Side-chain swaps in a nanobody designed against a Methanocella zinc ribbon domain-containing protein

Target, possibly one domain of the full protein: MSELLAKVDMVAQSIELYEDELRIQLLMARKHVIPLKDIVDLEFRRAWFFLAGKLVVVYRENDTLKKVYLPFNFLVGRCVESLVAIMIERLAYVYGNKEAIEFLQMADDAGGMVQCPYCSSMISPEMLICPGCGTPKR

Starting nanobody: QVQLVESGGGLVQPGRSLRLSCAASGYDGDFPLMAWYRQAPGKQRELVASIYINGTTRYADSVKGRFTISRDNGKNTVYLQMNSLKPEDTAVYYCNVWFKDYWGQGTQVTVSS

Folding the sequences together gives this model.
């Protein structure tokens, strides 16, 4: 059973990161369930007040490369950035990248991750909303 | 084509400081992860420090407290501030964008009495 690591809900779309898969729900479209092992590339642009951010997930499906675009606004931009950071760490384990695995074993800064009291997810102290459960930090 | 150019290396005495810079060009977007690696003669390349798009940083135990990684907002430029340099920090330093296999030519750092 895959454990939810991070989630960002938007008006008409959502993205959820599980231990072994990524789920993306877009407006008027089917839910995309993408195993992390099938993800081959990520493209990213930060959201600005006047410019939407975007996340592009490039993945393999039936020996064909596909892309999913997730636009997001400035208000959720930091949450999407944090989800992407966690996803990159998970991808390192999934692909068995030796250098990235060694990286994940490094010590964090003292002001790094803390445990969310509601879902026990490791989250950044500066986050206003826990990406694992969506609960506002107090 | 993505290109990475490292700079700021040199020959310094132990205990001194250097600041490395890496400029990335040829990419339309923001890299989710940028990192510094180093390779000493006869050794395997090792990860030194990394910085994620959300500002989270990680460091090798051997440099924690002495080195600081940072990046410019709105640019694909990463820095490594290296304080209290030791002879064992002698290496060629490379920047990298982890998820993609792009490497620069590196910059030499030599710490010697």
């Amino acid at each position: 059973m895959s454990e939810l690591l991070a989630k960002v809900d938007m008006v008409a779309q959502s993205i959820e990161l599980y231990e072994d898969e990524l789920r993306i729900q877009l407006l008027m479209a089917r839910k995309h369930v993408i195993p992390l092992k099938d993800i081959v590339d990520l493209e990213f642009r930060r959201a600005w007040f006047f410019l939407a951010g975007k996340l592009v997930v490039v993945y393999r499906e039936n020996d064909t490369l596909k892309k999913v675009y997730l636009p997001f606004n400035f208000l959720v931009g930091r949450c999407v950035e944090s989800l992407v950071a966690i996803m990159i760490e998970r991808l390192a384990y999934v692909y068995g990248n030796k250098e990235a695995i060694e990286f994940l074993q490094m010590a964090d800064d003292a002001g790094g991750m803390v445990q969310c009291p509601y879902c026990s997810s490791m989250i950044s102290p500066e986050m206003l909303i826990c990406p694992g459960c969506g609960t506002p930090k107090r | 084509q993505v290109q990475l150019v490292e700079s700021g290396g040199g020959l310094v005495q132990p205990g001194r400081s250097l600041r490395l810079s890496c400029a990335a060009s040829g990419y339309d977007g923001d890299f989710p992860l940028m990192a510094w690696y180093r390779q000493a003669p006869g050794k395997q390349r090792e990860l030194v420090a990394s910085i994620y798009i959300n500002g989270t940083t990680r460091y090798a135990d051997s440099v924690k407290g002495r080195f600081t990684i940072s990046r410019d907002n709105g640019k694909n430029t990463v820095y490594l501030q290296m304080n209290s340099l030791k002879p064992e920090d002698t290496a060629v330093y490379y920047c990298n964008v982890w998820f993609k296999d792009y490497w620069g030519q590196g910059t030499q750092v030599t710490v010697s009495s």

The site comprises a target strand (V40 to R45), the adjoining loop residue R46, and helical surfaces bearing E81, A85, I88, E89 and F103. Numbering is sequential along each chain, with no antibody scheme. All structures and binding effects here are computed predictions, not measurements. Swaps are made in the binder, and each trial modifies the best design so far, called the baseline.

Trial 1 is D30→T + Y52→L. In CDR1, D30 pairs backbone to backbone with target F44, touches R46 and hydrogen-bonds to its backbone. In CDR2, Y52 lies against target A85, I88 and E89, hydrogen-bonding to E89. The mutant looks like a step backward in predicted binding. T30 keeps only the F44 pairing, and L52 keeps the packing without the hydrogen bond. Lost polar anchoring at either position may be responsible.

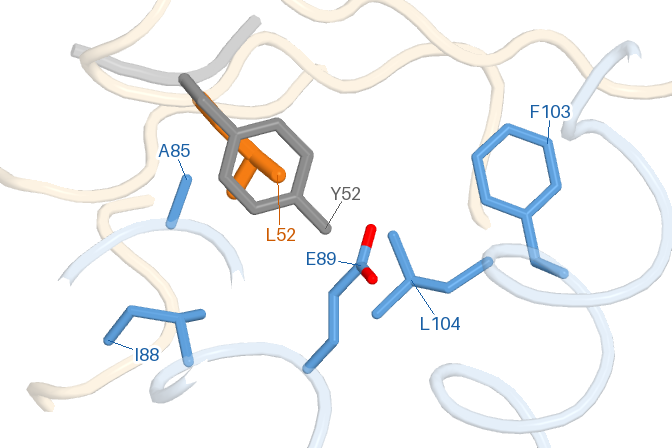
Y52→L near target A85, I88 and E89, with the old side chain gray, the new one orange and target residues blue. The close-ups each come from a single predicted structure, whose polar contacts are dashed; the text counts only contacts that most of the models share.

Trial 2 is P32→G + Y52→D. CDR1 residue P32 rests on target V84 and I88, and Y52 bonds to target E89. Computed against the baseline, the outcome is strongly negative for binding. No reliable bound arrangement emerges. Glycine may loosen the loop and uncover a hydrophobic patch, while aspartate would bring a like charge toward E89.

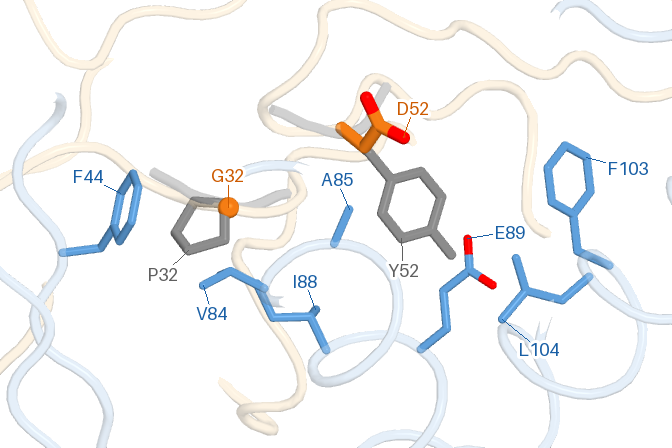
Y52→D + P32→G with target V84, A85, I88 and E89.

Trial 3 is G29→Y + Y52→L + K100→R. G29 in CDR1 grazes target F44, Y52 covers the helix at E89, and K100 in CDR3 forms a salt bridge with target D41. This entry is a large predicted regression. Y29 reaches target E43, F44 and K54, and R100 keeps the bridge, but L52 leaves E89 and binder N54 loses its hydrogen bond to target S82. The added contacts apparently do not offset these losses.

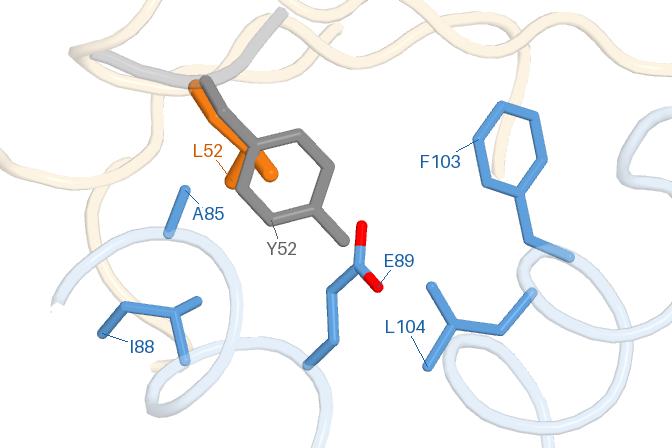
Y52→L with target A85, I88 and E89.

Trial 4 is I53→W + R58→K, both in CDR2. I53 sits against target F44, R46 and E81, with a backbone hydrogen bond to R46. R58 bridges to target E89 and D108 and leans on F103. In the prediction, the mutant looks like a long step backward. Its placement on the target is uncertain. Tryptophan may be too bulky here, or lysine may not reproduce arginine's reach to the acids.

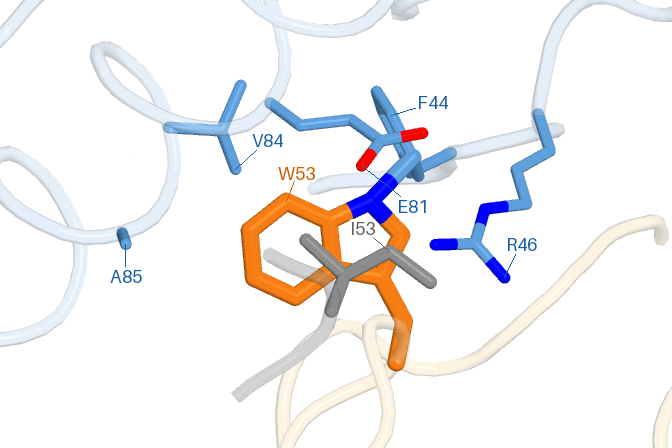
I53→W with target F44, R46 and E81.

Trial 5 is D30→E + N54→S + F99→L. D30 holds target F44 and R46, while N54 in CDR2 touches target E81 and hydrogen-bonds to S82. F99 in CDR3 contacts target V40, D41, L42 and L91. The computed effect on binding is strongly negative. The model finds no dependable complex, so contacts cannot identify which swap is responsible.

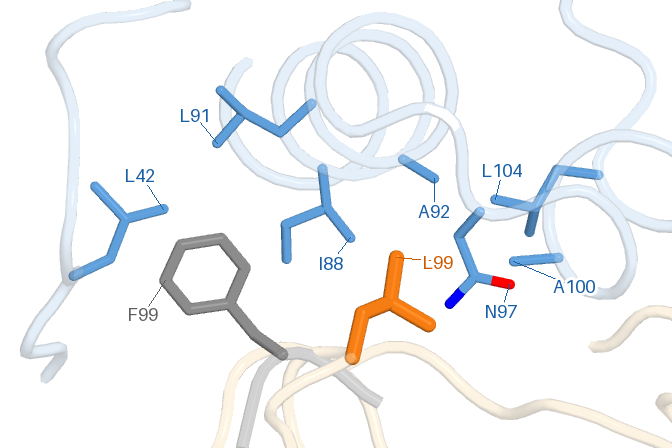
F99→L with target L42, I88 and L91.

Trial 6 is Y52→K + F99→L. Y52 spans target A85, I88 and E89, and F99 lies between the target strand and L91. The entry is a predicted regression from the baseline. K52 forms a salt bridge with E89 but gives up I88, while L99 contacts target D41, L42, I88, L91 and Y95. Both swaps remove an aromatic ring, and a new charge pair seems insufficient compensation.

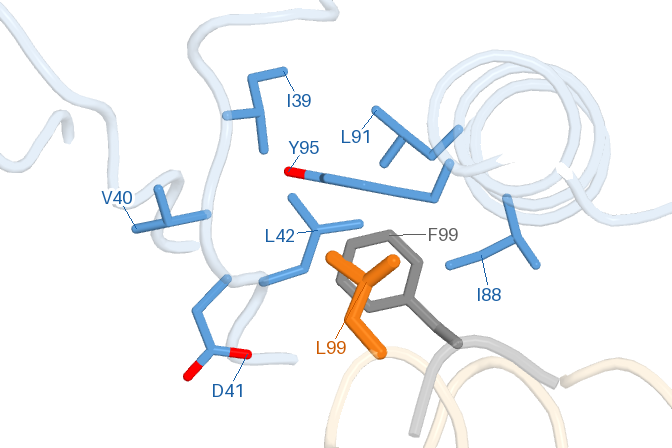
F99→L with target D41, L42, I88, L91 and Y95.

Trial 7 is D30→E + N54→K. D30 engages target F44 and R46, and N54 meets target E81 and S82. The mutant looks like a major setback for modelled binding. Both positions keep their hydrogen bonds, although binder residues 30 and 53 no longer pack against R46. The longer side chains may fit poorly, but these modest changes do not explain so large a drop.

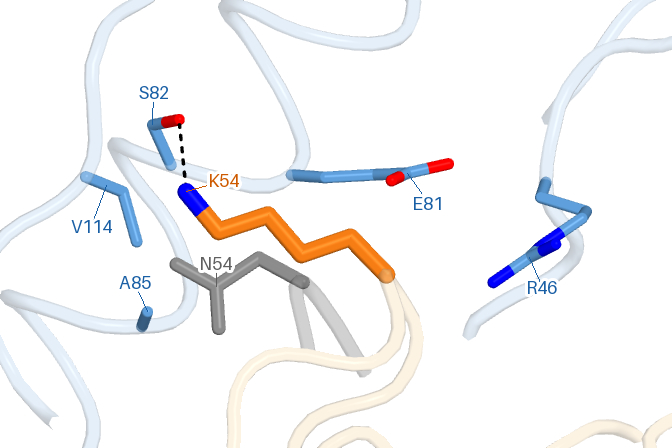
N54→K with target R46, E81 and S82.

Trial 8 is Y52→L + I53→F + F99→K. Y52 bonds to target E89, I53 nestles by target F44, R46 and E81, and F99 touches target V40 to L42 and L91. Computed against the baseline, the result is sharply negative for binding. No trustworthy docking is obtained. Phenylalanine may crowd position 53, and lysine would put a charge among largely nonpolar neighbors.

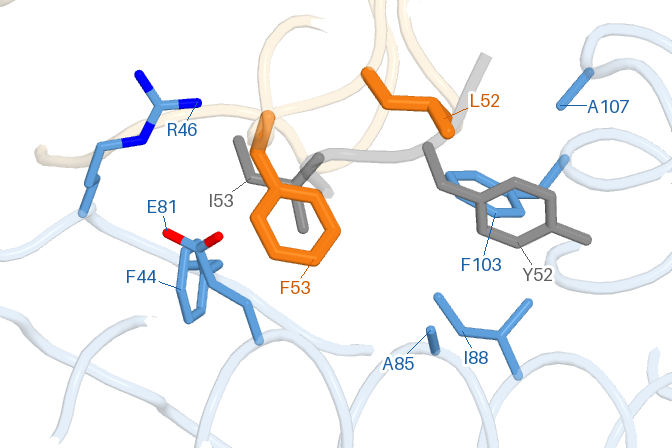
I53→F + Y52→L with target F44, R46, E81, A85 and I88.

Trial 9 is D30→Q + Y52→R. D30 bonds to the target backbone at F44 and R46, and Y52 lies over target A85, I88 and E89. This entry falls below the baseline in predicted binding. Q30 retains those bonds but not the packing against R46. R52 bridges to E89 and loses I88. As with lysine, a positive charge appears not to replace tyrosine, though the swap at 30 may contribute.

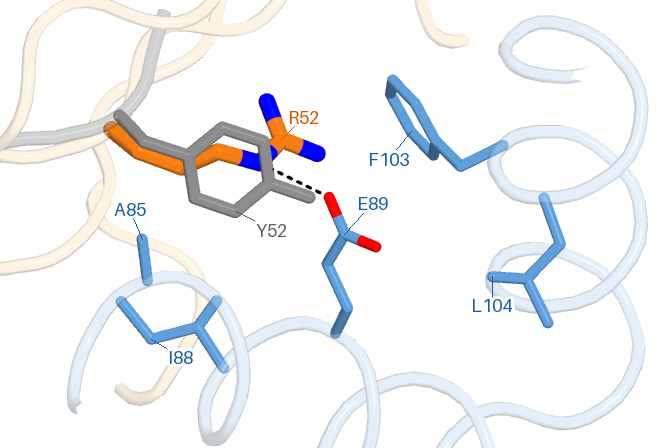
Y52→R with target A85, I88 and E89.

Trial 10 is G29→Y + Y52→L + W98→F. G29 skims target F44, Y52 bonds to target E89, and W98 in CDR3 contacts target I88 and A100. The mutant looks like a large step backward in the model. Y29 adds contacts, including a hydrogen bond to target K54, and F98 moves to target L91 and A92. L52 now only brushes the helix, so a loosened CDR2 is a plausible cause.

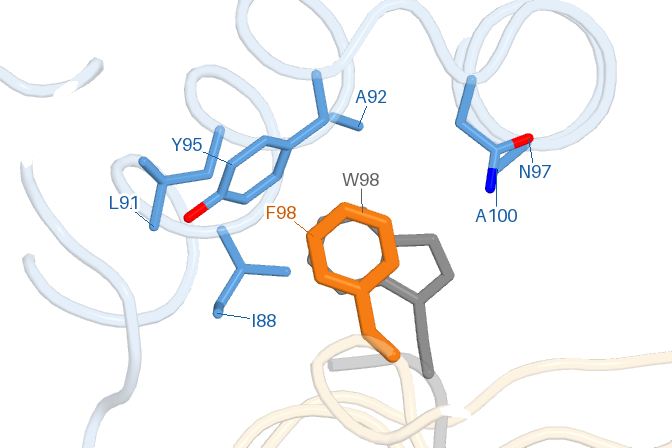
W98→F with target I88, L91, A92 and A100.

Trial 11 is Y52→L + I53→F + Y59→R. Y52 and I53 together cover target F44, R46 and the helix from E81 to E89, while Y59 in CDR2 has only glancing contact with target M106 and A107. The computed outcome for binding is strongly negative. The binder cannot be placed with confidence. Trial 8 shares the swaps at 52 and 53, which casts suspicion on that pair.

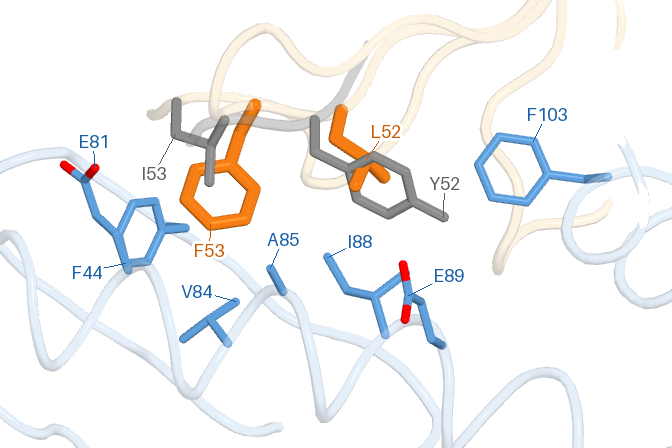
I53→F + Y52→L with target F44, E81, A85, I88 and E89.

Trial 12 is Y27→L + S50→F + Y59→K. Y27 in CDR1 lightly touches target L42 to F44, S50 in CDR2 meets target F103, and Y59 is marginal near target M106 and A107. The entry is a predicted improvement and becomes the baseline. F50 covers both F103 and L104 of the target, whereas L27 makes no lasting contact and K59 stays peripheral. Greater hydrophobic burial at 50 is the likeliest explanation, although that swap is not tested alone.

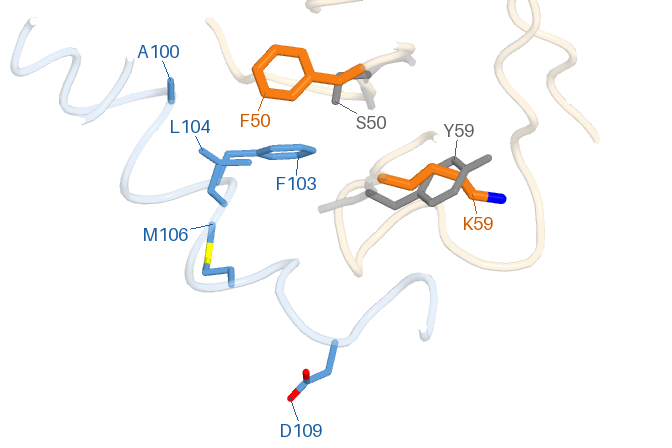
S50→F + Y59→K with target F103, L104 and M106.

Trial 13 is Y52→F + K100→R. In this baseline, Y52 touches target A85 and hydrogen-bonds to E89, and K100 pairs with target D41. The mutant looks like a severe setback for predicted binding. F52 contacts A85, I88 and E89 but has no hydroxyl to bond with, while R100 preserves the salt bridge. This suggests that the hydroxyl matters, but K100→R also appears in the large loss of trial 3 and may share the blame.

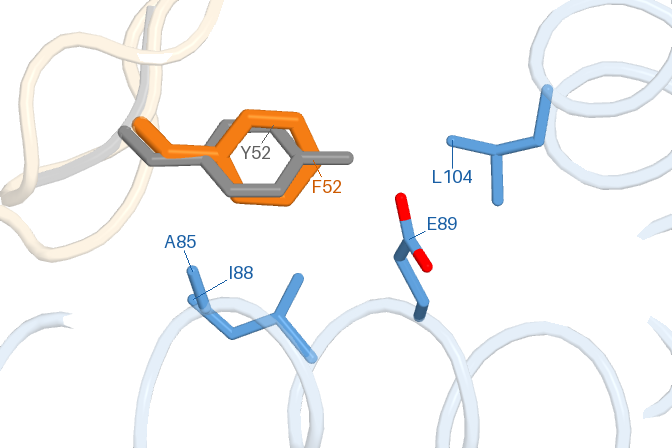
Y52→F with target A85, I88 and E89.

Trial 14 is L27→Y + W98→H. L27 has no stable partner, and W98 contacts target I88, A92, N97 and A100. Computed against the baseline, the outcome is positive for binding, and both swaps carry forward. The binder shifts on the target. The restored Y27 touches target E43 and hydrogen-bonds to the F44 backbone, while H98 keeps only I88. Binder P32 gains target F44 and V84, F99 gains a backbone hydrogen bond to target N97, and N54 releases target E81 and S82. The smaller ring at 98 may permit this reseating, or Y27 may drive it.

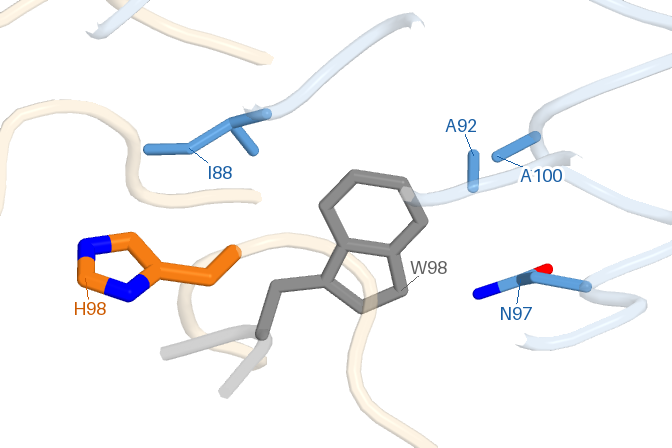
W98→H with target I88, A92, N97 and A100.

Trial 15 is F50→I + N54→S. F50 lies on target F103 and L104, and N54 now just grazes target R46 and E81. This entry improves on the baseline in predicted binding and replaces it. I50 retains only F103, and S54 makes faint contact with target R46 and R78. The contacts do not explain the gain, although a compact hydrophobic residue may suit the shifted binder.

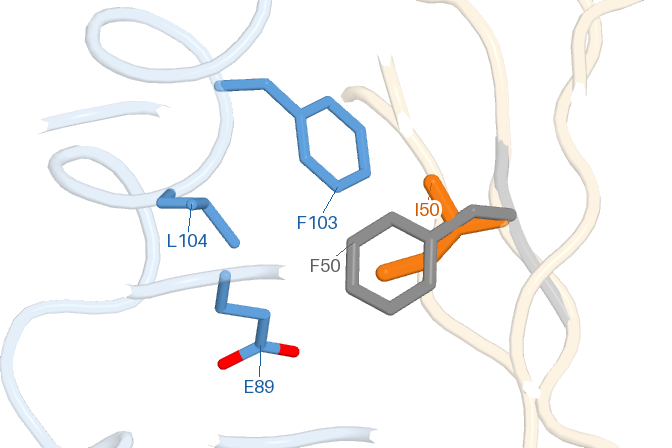
F50→I with target E89, F103 and L104.

Trial 16 is D30→V + I53→N + F99→K. D30 bonds to the target backbone at F44 and R46, and I53 contacts target R46 and E81. F99 now lies against target I88, E89, A92 and A100. The mutant looks like a large step backward in predicted binding. No credible complex is modelled. Valine removes a hydrogen-bonding side chain, while asparagine and lysine replace nonpolar packing with polar groups, and any of these could be costly.

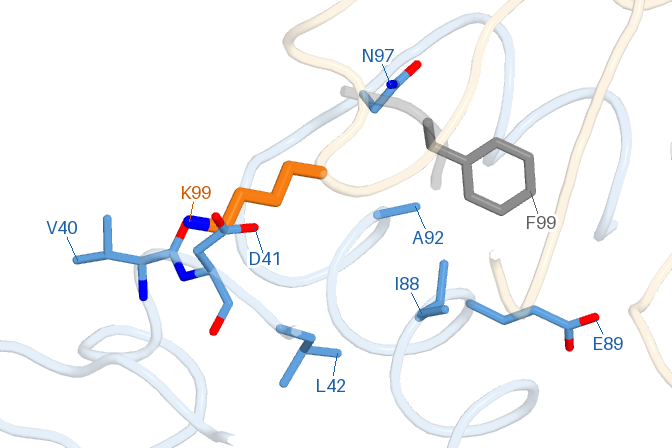
F99→K, with the variant laid onto the earlier design's pose, near target I88, E89, A92 and N97.

The best design overall comes from trial 15 and carries S50→I + N54→S + Y59→K + W98→H relative to the start. It is predicted to bind far better than the starting nanobody, with a confidently modelled interface.

Final nanobody: QVQLVESGGGLVQPGRSLRLSCAASGYDGDFPLMAWYRQAPGKQRELVAIIYISGTTRKADSVKGRFTISRDNGKNTVYLQMNSLKPEDTAVYYCNVHFKDYWGQGTQVTVSS

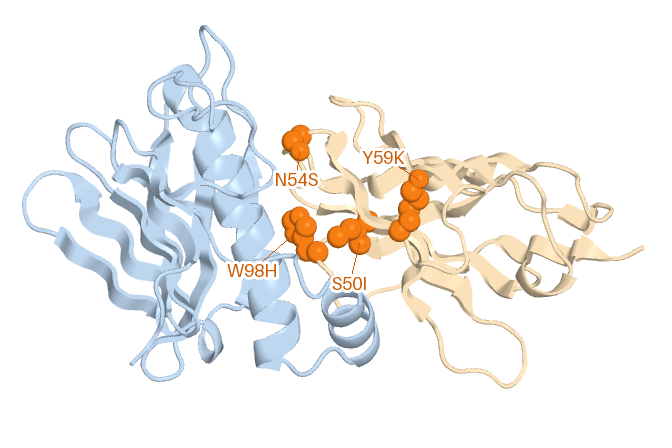
The whole final complex, with the target pale blue, the binder pale orange and side chains that differ from the start as orange spheres.

The predictions favor a binder that hydrogen-bonds along the target strand and covers the neighboring helices with nonpolar side chains. Binder D30 anchors the backbone at target F44 and R46, aided by Y27, while K100 pairs with target D41. Binder P32, L33, H98 and F99 gather around target I88, and I53 fits against target R46 and E81. Tyrosine is preferred at 52, probably because it both packs against the helix and hydrogen-bonds to target E89. Target F103 favors hydrophobic cover from binder I50 and framework L47, with R58 alongside, and framework R45 bridges to target E99. Positions 54 and 59 end up peripheral and accept serine and lysine.

The predictions disfavor replacing binder D30 or Y52, and they also count against tyrosine at 29, glycine at 32, aromatic rings or asparagine at 53, leucine or lysine at 99, and arginine at 100. Every trial combines swaps, so these preferences are inferred from groups of changes. Extra contacts or a new salt bridge do not by themselves ensure better predicted binding.